# A nanobody against a Streptomyces STAS domain

A site built from loops and strands poses a mixed chemical problem. Its nonpolar side chains need shelter from water, while any charged or backbone groups buried with them need new polar partners. The target here is a STAS domain-containing protein from *Streptomyces zhihengii*, and the binder is a nanobody.

Target sequence: MCEQTVPKAQDTMALAGFPLPQEPVLDAYTEHGVQVLILYGDADHTHRTTLEAAFTAAWATGRRLVVDVTQLTYADETLHGLLLTTRTHTRLVLSGTLPPVLRDRIDIAGTERFLPTAPSITAAITLIRDMP

Starting nanobody: QVQLQESGGGLVQAGGSLRLSCAASGRTFSDYIAGWFRQAPGKEREFVATVFPKSGRIVYADFVKGRFTLSRDNAKNMVYLQMNSLKPEDTAVYYCGARDIRSGSSSDPSAVYWGQGTQVTVSS

Every structure and outcome here reflects how a prediction model sees the interface, and none comes from an experiment. Numbering is sequential along each chain, not by an antibody scheme.

At the outset, the binder's framework residues Phe37 and Trp114 cover target Phe18 and Pro19, and Ile33 in CDR1 meets target Phe18, Leu20 and Leu26. CDR2 forms hydrogen bonds around target Asp27, while CDR3 reaches from target Phe18 to Ile38 and Gln71. Each step is compared with the template, the best design so far.

## CDR3 away from the main contacts

The first step, Pro109→Ala, is predicted to be harmless but brings no gain. Proline has no stable partner, and alanine only grazes target Met13. The binder shifts, losing the backbone hydrogen bond from its Ser55 to target Asp27 and the contact of its Val59 with target Pro21. The template stays.

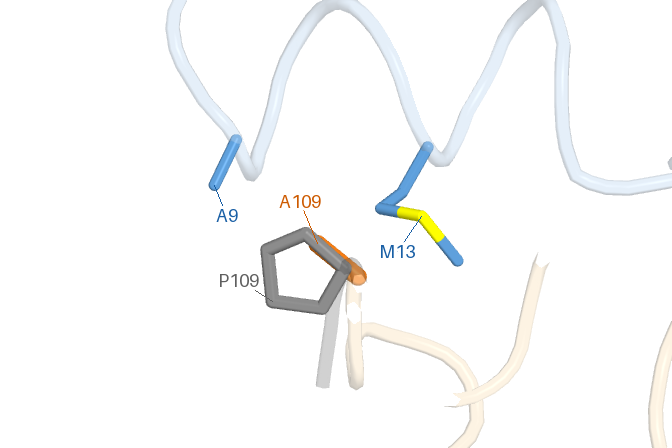
Pro109→Ala near target Ala9 and Met13, with the old binder laid onto the new pose, the old side chain gray, the new one orange and target residues blue. In every panel, a dashed line is a polar contact in that particular model; some don't hold up in repeat predictions, and the text doesn't count them.

Ser106→Thr scores level with the template and is not kept. The pose moves, but neither side chain holds a contact, so the added methyl group apparently has nothing to cover.

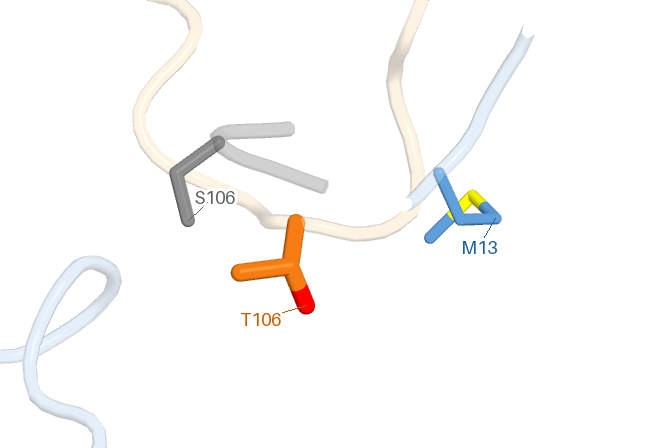
Ser106→Thr near target Met13, with the old binder laid onto the new pose.

## CDR2 and the target strand

Lys54→Arg is computed to be unfavorable. Lysine lies against target Tyr29 and makes a backbone hydrogen bond to Asp27, whereas the arginine variant cannot be placed reliably. Since the charge is preserved, the broader guanidinium group may fit poorly. Lysine stays.

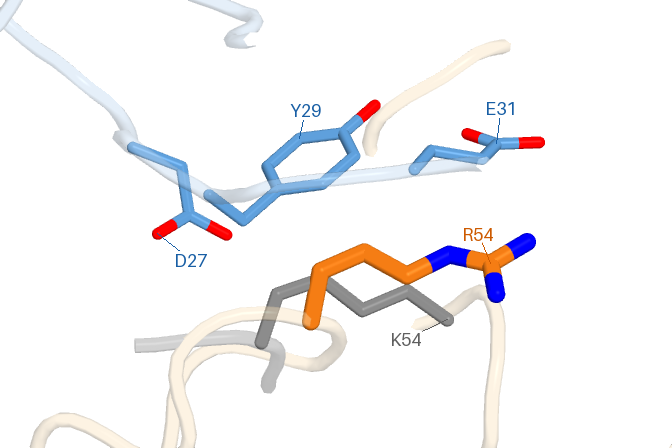
Lys54→Arg with target Asp27, Tyr29 and Glu31.

Arg57→Phe is predicted to be tolerated, leaving the template unchanged. Arginine forms a salt bridge with target Glu23 and hydrogen bonds to the backbone of Val25 and Leu26; phenylalanine finds no lasting partner. In the shifted pose, binder Phe52 takes over target Pro21 from Phe47 and Val59. The polar contacts may be worth little more than the hydration they displace.

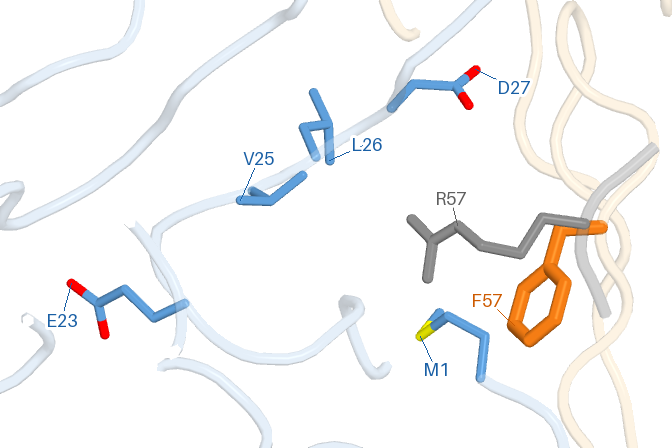
Arg57→Phe with target Glu23, Val25, Leu26 and Asp27.

With Phe52→Ile there is neither a predicted gain nor a loss. Isoleucine retains the ring's contact with target Leu26 and adds Asp27 as the binder moves, suggesting that aromaticity is dispensable here. The replacement is not adopted.

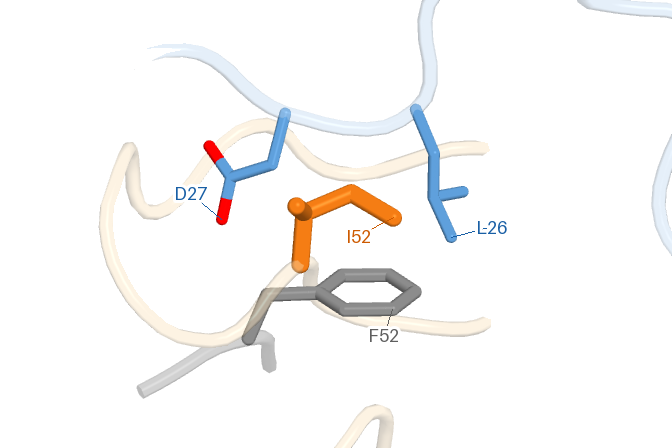
Phe52→Ile with target Leu26 and Asp27.

Phe52→Tyr is computed to be neutral, so phenylalanine remains. Either ring rests on target Leu26. The hydroxyl gains no partner, and binder Arg57 loses its hydrogen bond to that leucine's backbone.

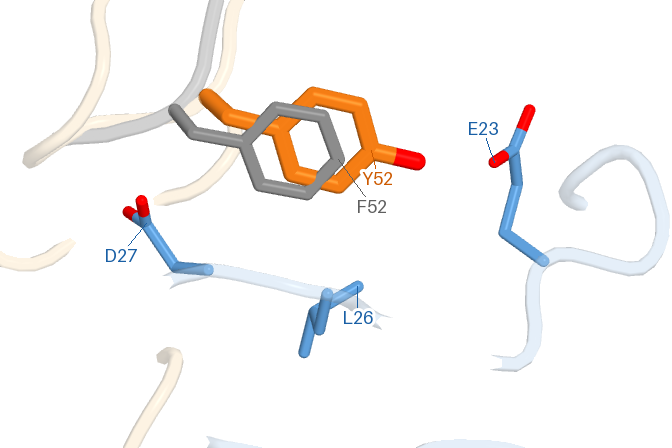
Phe52→Tyr with target Glu23, Leu26 and Asp27.

## The base and middle of CDR3

Gly97→Gln + Ser106→Thr brings a large predicted loss and is discarded. In the template, Gly97 lightly brushes target Phe18 and Ser106 has no regular contact; the variant has no dependable pose. Because Ser106→Thr alone is neutral, glutamine is the likely cause, perhaps by crowding the space beside Phe18.

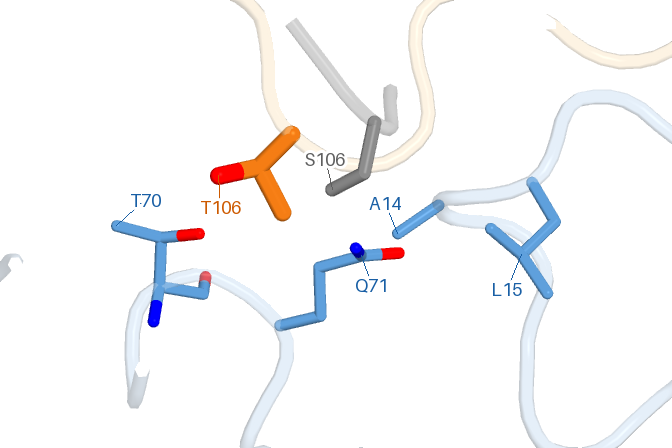
Ser106→Thr near target Ala14, Leu15, Thr70 and Gln71, with the variant laid onto the earlier pose.

Ser110→Asp is predicted to be harmless and is not carried forward. Neither residue engages the target, so the new charge probably stays in water. The pose shifts, parting binder Ile33 from target Phe18 and breaking the backbone bond from binder Ser55 to target Asp27, at no evident cost.

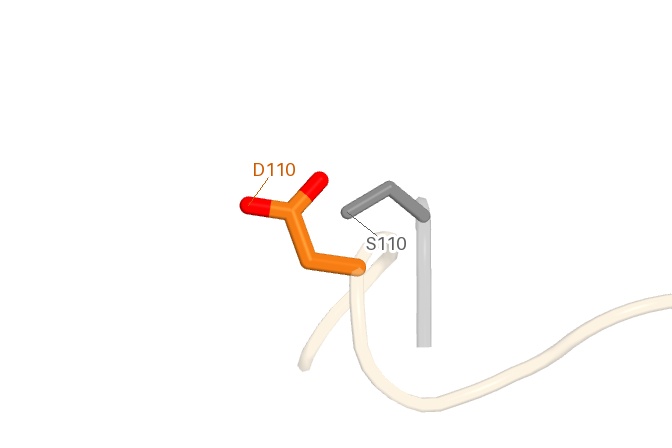
Ser110→Asp, with no target residue close enough to be drawn.

Gly104→Val scores far above the template and takes its place. Glycine has no persistent contact, but valine nestles against target Leu20, Leu26 and Tyr40. Its backbone bonds to target Gln71, as do those of its neighbors Ser103 and Ser105. The branched side chain plausibly buries a nonpolar patch while restricting the loop to a shape suited to these bonds.

The binder also resettles. Phe52 moves from target Leu26 to Pro21, Phe47 leaves Pro21, and Lys54 gives up its backbone bond to target Asp27.

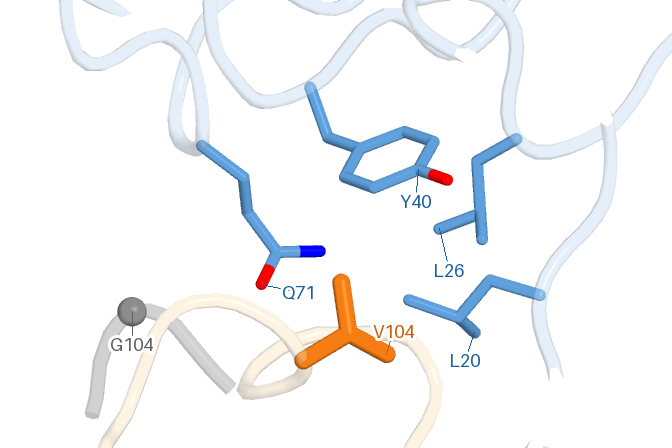
Gly104→Val with target Leu20, Leu26, Tyr40 and Gln71, the old binder laid onto the new pose.

## Around target Pro21 and Gln71

On the Val104 template, Arg57→Met is predicted to be tolerated, without benefit. Arginine now leans on target Pro21, and methionine lets that contact go as the pose shifts. The contact seems to matter little, and the template stands.

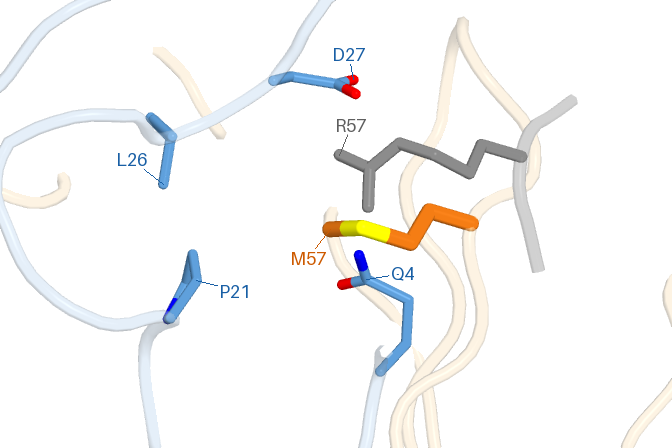
Arg57→Met with target Gln4, Pro21, Leu26 and Asp27.

Arg57→Gly scores about the same as the template and is set aside. The Pro21 contact again disappears, while binder Phe52 regains target Leu26. The neutral results for phenylalanine, methionine and glycine suggest that the interface depends little on this side chain.

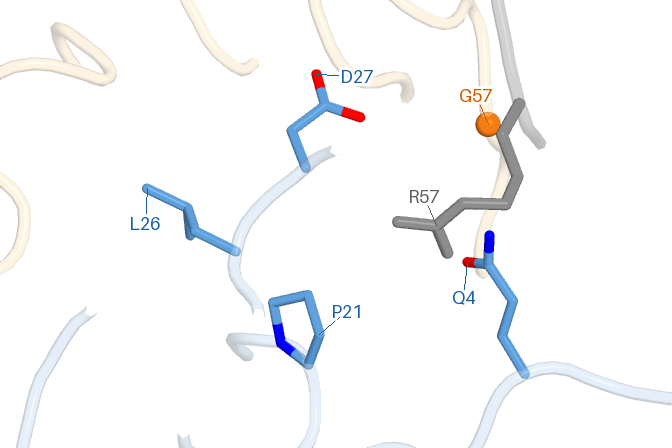
Arg57→Gly with target Gln4, Pro21, Leu26 and Asp27.

Phe52→Leu + Arg102→Trp is predicted to be advantageous, and both replacements enter the template. Leucine in CDR2 keeps phenylalanine's contacts with target Pro21 and Asp27. In CDR3, where arginine only skims target Gln71, tryptophan spreads across Ile38, Asp68, Gln71 and Ile121. With the accompanying shift, binder Ser55 gains a backbone bond to target Asp27, and binder Ile101 leaves target Leu26.

A broad indole suits such a partly nonpolar surface and may explain the gain. Neither replacement is tested alone, however, so the credit belongs to the pair.

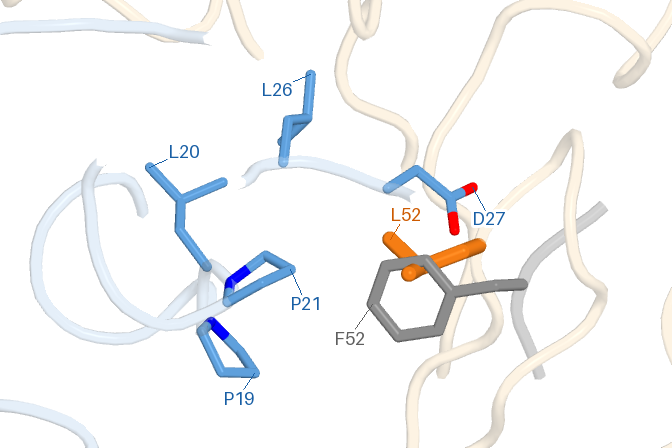
Phe52→Leu with target Pro19, Leu20, Pro21, Leu26 and Asp27.

Leu52→Pro is predicted to be severely damaging, and leucine stays. Proline still touches target Asp27 but no longer reaches Pro21. Binder Val104 loses target Leu20, although Ile33 and Ile101 pick up target Leu26. Since several larger side chains are accepted here, proline's short reach or constrained backbone is the probable difficulty.

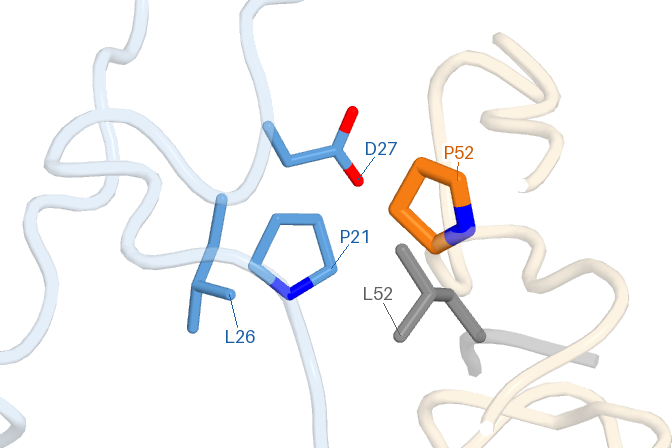
Leu52→Pro with target Pro21, Leu26 and Asp27.

## CDR3 and the target loops

Arg99→Asp scores far below the template and is rejected. Arginine lies along target Leu15 and Phe18, while the aspartate variant yields no trustworthy arrangement. A short carboxylate probably cannot replace the long chain and flat cation beside an aromatic ring, though the effects of length and charge are not separated.

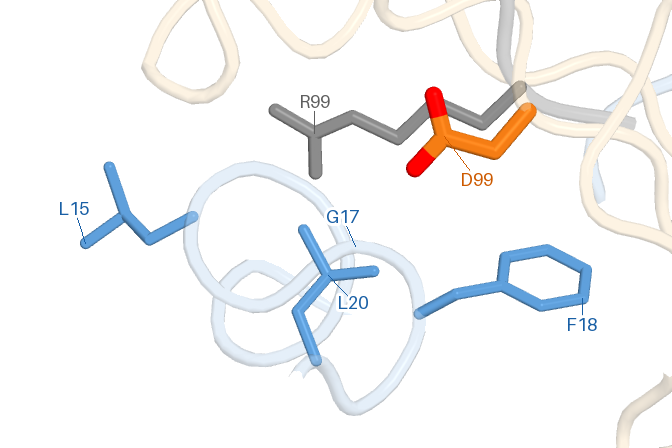
Arg99→Asp with target Leu15, Gly17, Phe18 and Leu20.

Ser105→Asn is computed to be favorable and joins the template. Serine scarcely reaches target Gln71, whereas asparagine forms a hydrogen bond to its backbone. The longer amide side chain appears to bridge the gap within the existing pose. Binder Trp114 also gains contact with target Ala16.

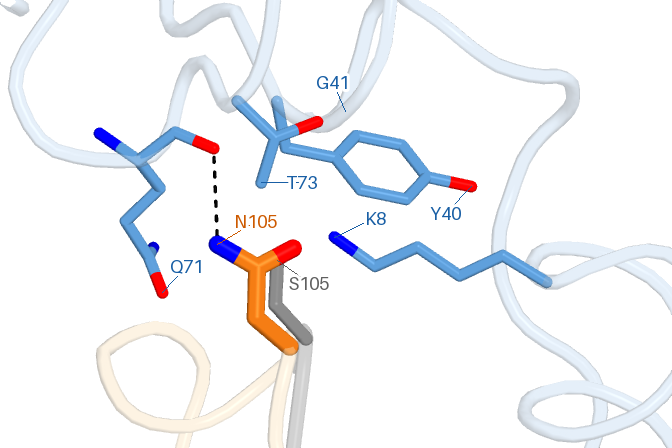
Ser105→Asn with target Tyr40, Gly41, Gln71 and Thr73.

## The whole interface

The best design carries Phe52→Leu + Arg102→Trp + Gly104→Val + Ser105→Asn. It scores far above the start, and its interface is predicted with confidence.

Final nanobody: QVQLQESGGGLVQAGGSLRLSCAASGRTFSDYIAGWFRQAPGKEREFVATVLPKSGRIVYADFVKGRFTLSRDNAKNMVYLQMNSLKPEDTAVYYCGARDIWSVNSSDPSAVYWGQGTQVTVSS

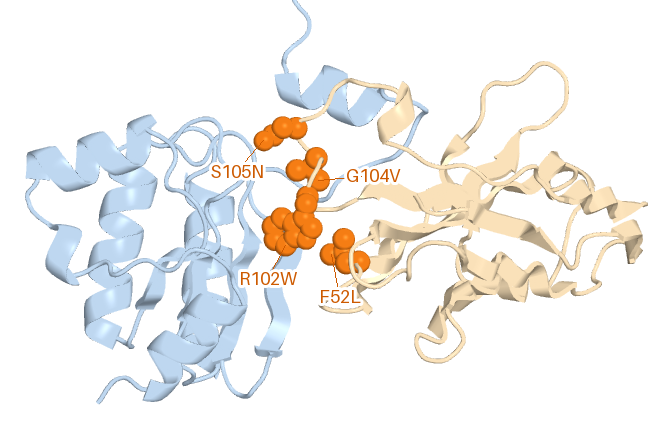
The final complex, with the target pale blue, the binder pale orange and side chains that differ from the start as orange spheres.

The predictions favor a CDR3 that combines nonpolar packing with hydrogen bonds to target Gln71. Valine at binder position 104 covers target Leu20, Leu26 and Tyr40, and an amide at 105 reaches the Gln71 backbone. A large aromatic at 102, against target Ile38 and Ile121, is favored in combination with leucine at 52.

Around target Phe18, the modelled interface rests on binder Phe37 and Trp114, with Ile33, Val112 and the long, cationic Arg99. In CDR2, Lys54 and Ser55 bond to target Asp27, and position 52 accepts sizable aliphatic or aromatic side chains. Binder positions 57, 106, 109 and 110 are indifferent to the single replacements tried.

The predictions argue against proline at 52, arginine at 54, aspartate at 99 and, probably, added bulk at 97.